Researcher: A phenylalanine on a strand is the only aromatic residue at this site on the glycine cleavage system H protein from leotiomyceta. The target sequence is MFARSVASSTFTKCSRPQYLRLRAQKPAFAPAVRSFTASAKAWEKRYTEDHEWVELGEDGTTATIGISEYAAKALGDVVFVELPTADLEVTAGSSIGAVESVKSASDIMSPVSGVVLEANSVLEDKPATINKSPEADGWLAKIKVSAADEISALMDGEAYKKFTEEADDH

The starting minibinder, 73 residues long, is SSRYIRILQRFIELLPESGFSDAEMEKNLNRLMRRLMRYFPSLEEFKRDVGALGNRVEHPVIKRIIFDFLAAQ

The two are predicted to dock like this:
Amino acid sequence: MFARSVASSTFTKCSRPQYLRLRAQKPAFAPAVRSFTASAKAWEKRYTEDHEWVELGEDGTTATIGISEYAAKALGDVVFVELPTADLEVTAGSSIGAVESVKSASDIMSPVSGVVLEANSVLEDKPATINKSPEADGWLAKIKVSAADEISALMDGEAYKKFTEEADDH
Amino acid sequence: SSRYIRILQRFIELLPESGFSDAEMEKNLNRLMRRLMRYFPSLEEFKRDVGALGNRVEHPVIKRIIFDFLAAQ
């Protein structure tokens, strides 16, 4: 039997308890964090298996999140985005909104725990910004992170590219 | 509320080009209408505005889907 199409249920399946259990086993960082070069690398975009990205700002506490270009292409033309409201408390891996296209819909899973500072109000009037610029102007929300080490445990760009390429090869 | 009607209208314009069966169109259109309903000031206003849109829809399957949804609310 062929592998099931992931287009209609990809993000729903990733929110299941398996994700939460695997997170509990992530290695604790060690005192090696005394390296300032590790902080520079932590500012690069990180990605989840649910196809969200997160980018920690220079203040070390404000993270911007969105969906990856891979996810935006799979969705097709976005017609509506349900964005989280300011002051919403979120947990990594929980659903905080949704992206709707004619072809499919996906829940937005928060890549980090914290409190929503703002959402990208441009998407209320121009949801196709997600298709045009998913990893820049099409950002979804800014979150004041409560556990920045959650970000360093996520995939970097090279790991995510490999992750998506392996999914496509099958 | 006129923003949400424009969103719904755009979706309806794209839906026949999707290659969906009637059942798939119904599933996807109902999903969007259910999600948008909470952004209207009241259920009465939702029914009025979406009903007006449904009256303008020429596609008979899509028109039926809209009015079946409204009747169920």
């Amino acid at each position: 039997m062929f592998a099931r199409s992931v287009a209609s249920s990809t993000f729903t399946k990733c929110s299941r308890p398996q994700y939460l259990r695997l997170r509990a086993q992530k290695p604790a960082f060690a005192p090696a964090v005394r390296s300032f070069t590790a902080s520079a690398k932590a500012w690069e975009k990180r990605y989840t298996e649910d196809h969200e990205w997160v980018e920690l700002g220079e203040d070390g506490t404000t993270a911007t999140i969105g969906i990856s270009e891979y996810a935006a292409k799979a969705l097709g033309d976005v017609v509506f985005v349900e964005l989280p409201t300011a002051d919403l408390e979120v947990t990594a891996g929980s659903s905080i909104g949704a992206v709707e296209s004619v072809k499919s819909a996906s829940d937005i899973m928060s890549p980090v725990s914290g409190v929503v500072l703002e959402a990208n109000s441009v998407l209320e009037d121009k949801p196709a910004t997600i298709n045009k610029s998913p990893e820049a102007d099409g950002w979804l929300a800014k979150i004041k992170v409560s556990a920045a080490d959650e970000i360093s445990a996520l995939m970097d760009g090279e790991a995510y590219k490999k992750f998506t390429e392996e999914a496509d090869d099958h | 509320s006129s923003r949400y009607i424009r969103i719904l209208q755009r979706f309806i314009e794209l839906l026949p080009e999707s290659g969906f069966s009637d059942a798939e169109m119904e599933k996807n259109l109902n999903r969007l209408m259910r999600r948008l309903m909470r952004y209207f000031p009241s259920l009465e206003e939702f029914k009025r505005d979406v009903g007006a849109l449904g009256n303008r829809v020429e596609h008979p399957v899509i028109k039926r889907i809209i009015f079946d949804f409204l009747a169920a609310q």

Modeller: That is the target's Phe80, near Val79, Glu82 and Glu100, with Val102 and Lys103 in a loop. The binder meets them mainly through its first two helices. All structures and outcomes here are computed, with no measurements behind them.

Researcher: Binder Gly51, in helix 3, has no steady target contact. What does Gly51 to Ala do to affinity?

Modeller: Predicted affinity holds steady. Alanine usually suits a helix, but it makes no lasting contact either. The baseline, our best design so far, stays.

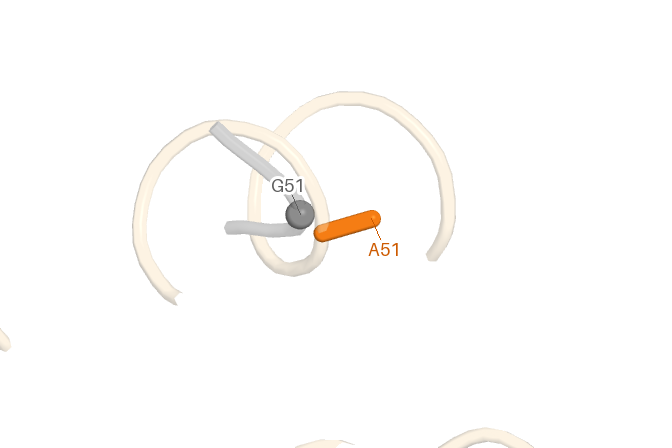
Gly51 to Ala, with no target residue near enough to draw; close-ups show old side chains gray, new ones orange and target residues blue. These views use one predicted model apiece and draw its polar contacts as dashes; the text goes by what most predictions agree on, which may be fewer bonds.

Researcher: Binder loop residue Phe20 rests against the target's Val102 and Lys103. Does Phe20 to Gln strengthen or weaken the complex?

Modeller: It is predicted to strengthen it, and becomes the baseline. Gln20 hydrogen-bonds to the backbone of Val102, probably satisfying a polar group that a phenyl ring cannot.

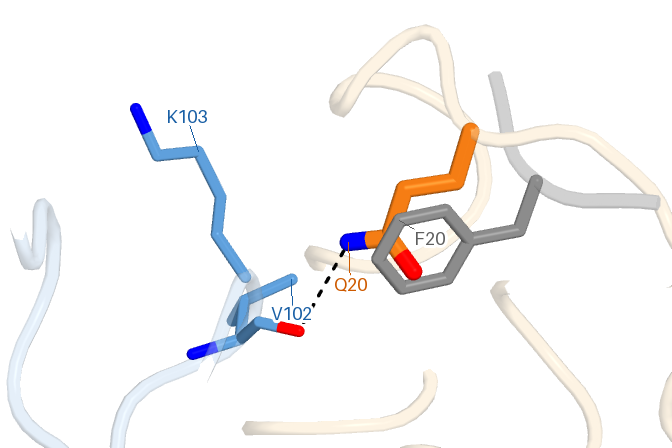
Phe20 to Gln, with target Val102 and Lys103.

Researcher: Binder Leu32, in helix 2, lies against target Glu100. What is expected of Leu32 to Phe?

Modeller: Binding likely improves, so Phe32 is carried forward. The ring reaches target Phe80 as well as Glu100, plausibly filling the space better. Binder Arg31 stops packing against Glu100, while Asn28 gains contact with target Val102 and Lys103, including a hydrogen bond to the Val102 backbone.

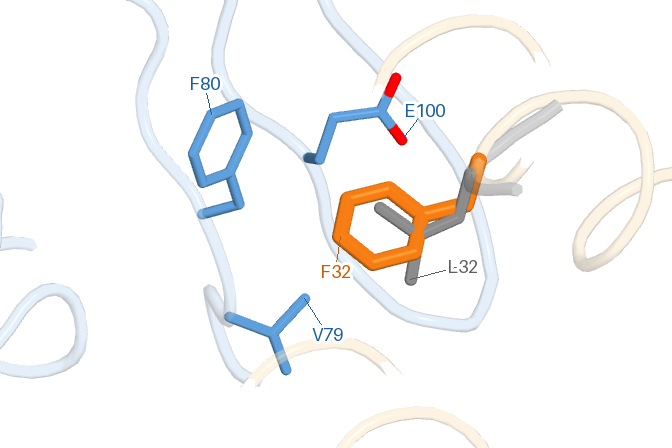
Leu32 to Phe, with target Val79, Phe80 and Glu100.

Researcher: Binder Gln9, in helix 1, has no lasting contact. How does Gln9 to Arg affect the bound state?

Modeller: The modelled bound state is essentially unaltered. The site is acidic, but Arg9 finds no steady partner. Gln9 stays.

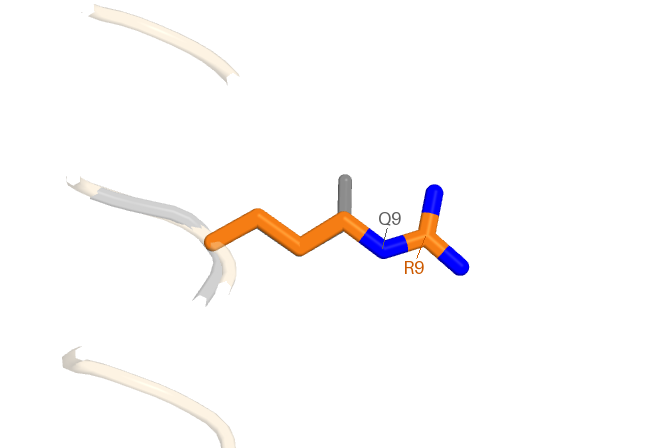
Gln9 to Arg, with no target residue near enough to draw.

Researcher: Binder Leu15, in helix 1, grazes target Val102. How does affinity respond to Leu15 to Met?

Modeller: Predicted affinity is about level. The flexible methionine settles against Val102, but the extra contact brings no evident gain. Leu15 stays.

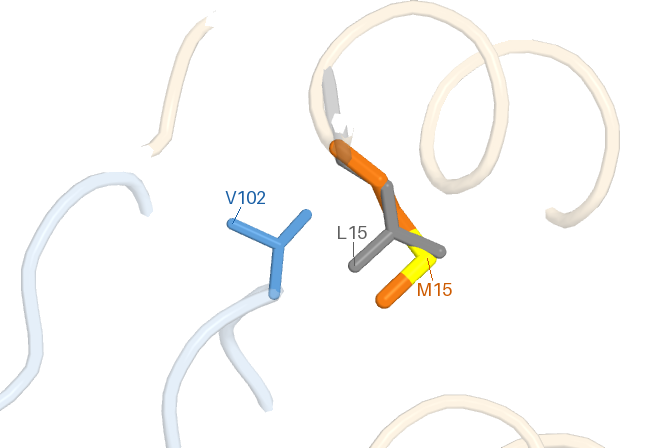
Leu15 to Met, with target Val102 and the old binder laid onto the new pose.

Researcher: Next door, Leu14 sits against target Val102. Is the complex stronger or weaker with Leu14 to Phe?

Modeller: Weaker, by prediction, so Leu14 remains. Phe14 only brushes target Val79 and Val102, suggesting that a rigid ring fits less snugly here than leucine.

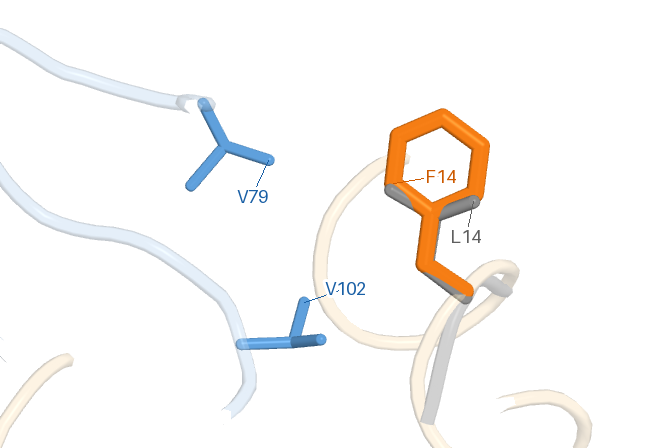
Leu14 to Phe, with target Val79 and Val102.

Researcher: Binder Tyr4, in helix 1, leans on target Phe80. What is the outlook for Tyr4 to Phe?

Modeller: Binding is likely comparable. Phe4 keeps that contact, so the hydroxyl seems dispensable. The baseline keeps Tyr4.

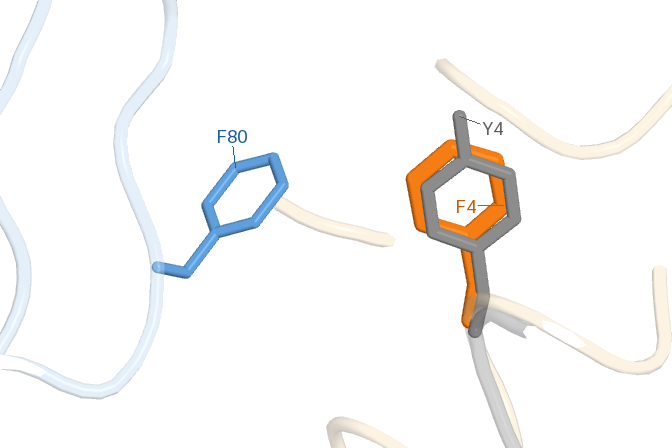
Tyr4 to Phe, with target Phe80.

Researcher: Take Gln20 to Phe, Gly51 to Ser, Asn55 to Ser and Lys63 to Arg together. Gln20 bonds to the target's Val102 backbone and touches Lys103; the others, in helices 3 and 4, have no steady contact. What happens to the bound state?

Modeller: It is greatly destabilised in the prediction, and the baseline stands. Phe20 touches Val102, but both Gln20's and Asn28's hydrogen bonds to that backbone are gone. The other three still make no contact. The lost bonds are a plausible cause, though this design cannot separate the changes.

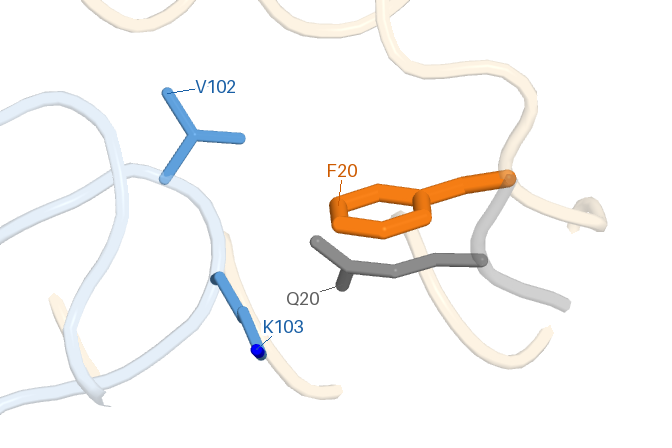
Gln20 to Phe, with target Val102 and Lys103.

Researcher: Ser1, at the binder's tip, has no steady contact. Does affinity move with Ser1 to Glu?

Modeller: Predicted affinity hardly moves. Glu1 doesn't engage the target either, and Ser1 stays.

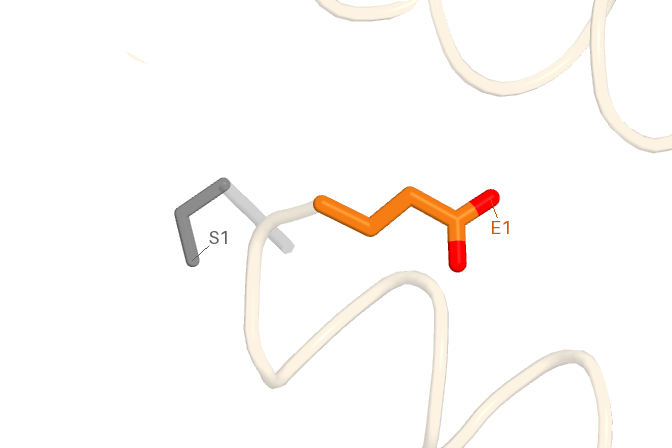
Ser1 to Glu, with the old binder laid onto the new pose and no target residue near enough to draw.

Researcher: Consider Phe11 to Tyr, Gln20 to Arg, Arg31 to Leu and Arg38 to Trp. Phe11 touches target Val79 and Val102, and Gln20 holds the loop. Arg31 pairs with Glu100, bonds to the Ser101 and Ser104 backbone and touches Ala105, while Arg38 pairs with Glu82. Stronger or weaker?

Modeller: Much weaker, as predicted, and none is kept. There is no reliable pose from which to read new contacts. Removing two salt-bridging arginines could well be costly, but no single change can be blamed.

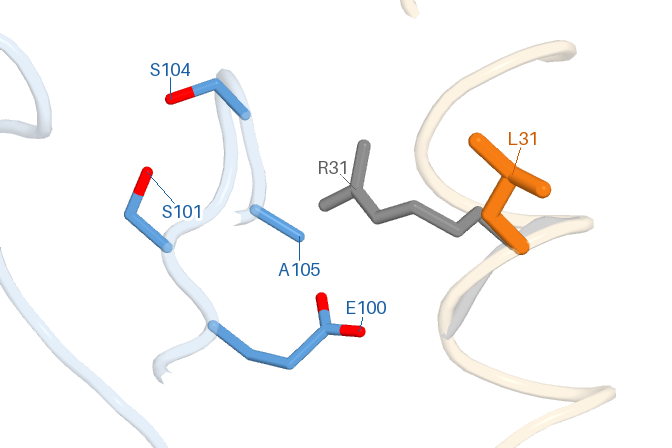
Arg31 to Leu, with target Glu100, Ser101, Ser104 and Ala105, and the variant laid onto the earlier pose.

Researcher: Binder Arg56, in helix 3, has no lasting contact. How should Arg56 to Glu compare?

Modeller: Predicted binding is similar. Glu56 also stays clear of the target, which may be why reversing the charge is tolerated. Arg56 remains.

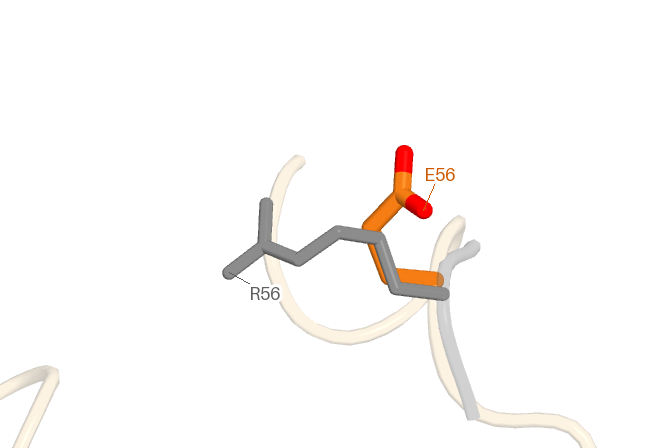
Arg56 to Glu, with no target residue near enough to draw.

Researcher: Now Tyr4 to Phe, Ile7 to Ala, Gln20 to Leu and Lys63 to Arg. Tyr4 and Ile7, in helix 1, touch target Phe80; Gln20 holds the Val102 backbone and touches Lys103; Lys63 is free. How does the bound state fare?

Modeller: The modelled bound state is stabilised, and all four enter the baseline. Phe4 and Ala7 still touch Phe80, Leu20 just skims Val102, and Arg63 remains free. Binder Arg6 gains a salt bridge to target Asp125, Arg10 meets Val79, and Leu15 closes on Val102. Asn28 loses its packing against the loop but retains backbone bonding. The smaller alanine may let helix 1 settle closer, though nothing isolates it. Gln20's hydrogen bond is evidently not essential.

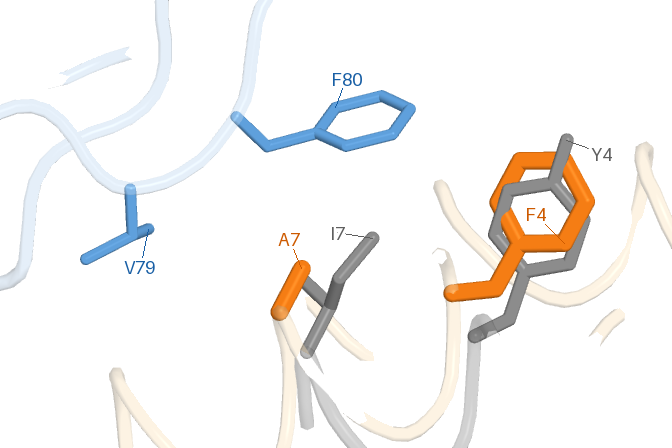
Ile7 to Ala and Tyr4 to Phe, with target Val79 and Phe80.

Researcher: What about affinity with Arg6 to Lys, Arg10 to Met, Ser18 to Met and Leu20 to Phe? Arg6 pairs with target Asp125, Arg10 touches Val79, and Ser18, in helix 1, grazes Val102, as does Leu20.

Modeller: Predicted affinity falls sharply, so the baseline holds. Lys6 loses the salt bridge, while Met10 still touches Val79. Met18 lies against Val102 and Lys103, which Phe20 only brushes. Binder Asn28 loses its bonds to their backbone. Added bulk may displace it, but the changes are confounded.

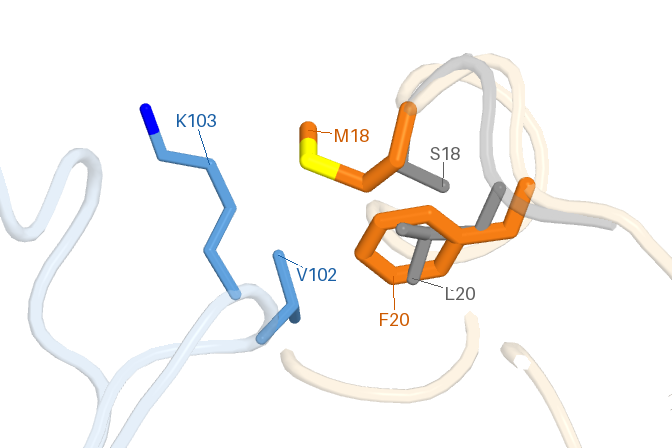
Ser18 to Met and Leu20 to Phe, with target Val102 and Lys103 and the old binder laid onto the new pose.

Researcher: Asn28, in helix 2, hydrogen-bonds to the backbone of target Val102 and Lys103. Does Asn28 to Gln strengthen or weaken the complex?

Modeller: It is predicted to weaken it. Gln28 touches both residues without those bonds, probably because its extra methylene misplaces the amide. Asn28 stays.

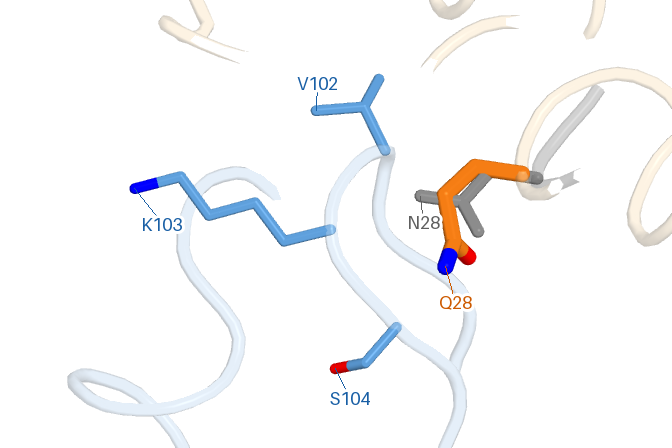
Asn28 to Gln, with target Val102, Lys103 and Ser104.

Researcher: Binder Arg35, in helix 2, touches target Phe80 and Glu100 and forms salt bridges with Glu82 and Glu100. What is expected of Arg35 to Lys?

Modeller: Likely comparable binding, so Arg35 stays. Lys35 keeps both salt bridges, although its Phe80 contact goes, as does binder Arg31's with Ala105. Charge appears to matter most here.

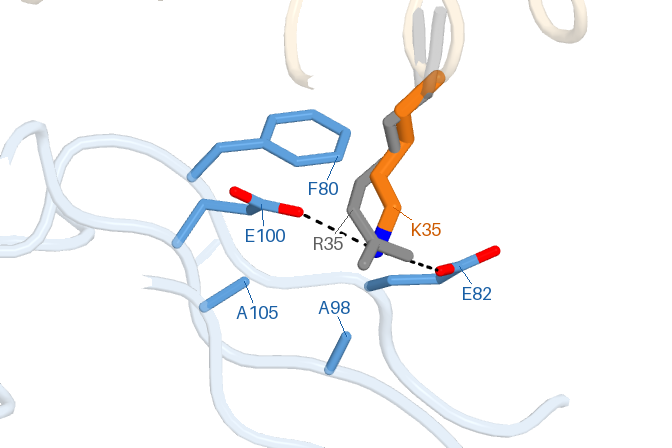
Arg35 to Lys, with target Phe80, Glu82, Ala98, Glu100 and Ala105.

Researcher: Which design is best overall?

Modeller: The one carrying Tyr4 to Phe, Ile7 to Ala, Phe20 to Leu, Leu32 to Phe and Lys63 to Arg. It has a confidently modelled interface and far better predicted binding than the start: SSRFIRALQRFIELLPESGLSDAEMEKNLNRFMRRLMRYFPSLEEFKRDVGALGNRVEHPVIRRIIFDFLAAQ

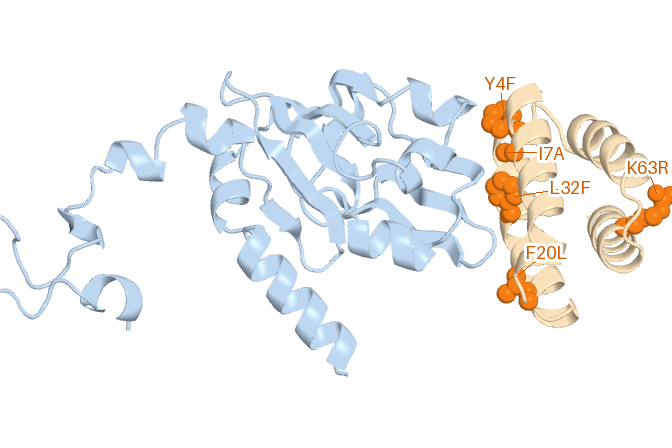
The final complex, with target pale blue, binder pale orange and side chains that differ from the start as orange spheres.

Researcher: What does this target want from a binder?

Modeller: The predictions favor nonpolar cover for target Phe80, from binder Phe32, Phe4, Ala7, Leu36 and Tyr39, and for Val79 and Val102, from Phe11, Leu14 and Leu15. They favor Asn28's short amide against the loop backbone, and positive side chains at binder positions 6, 31, 35 and 38 facing Asp125, Glu100 and Glu82, with lysine serving at 35.

They disfavor phenylalanine at 14 and glutamine at 28. At 20, glutamine or leucine looks preferable to phenylalanine, though leucine appears only alongside other changes. Single changes away from the interface make little predicted difference.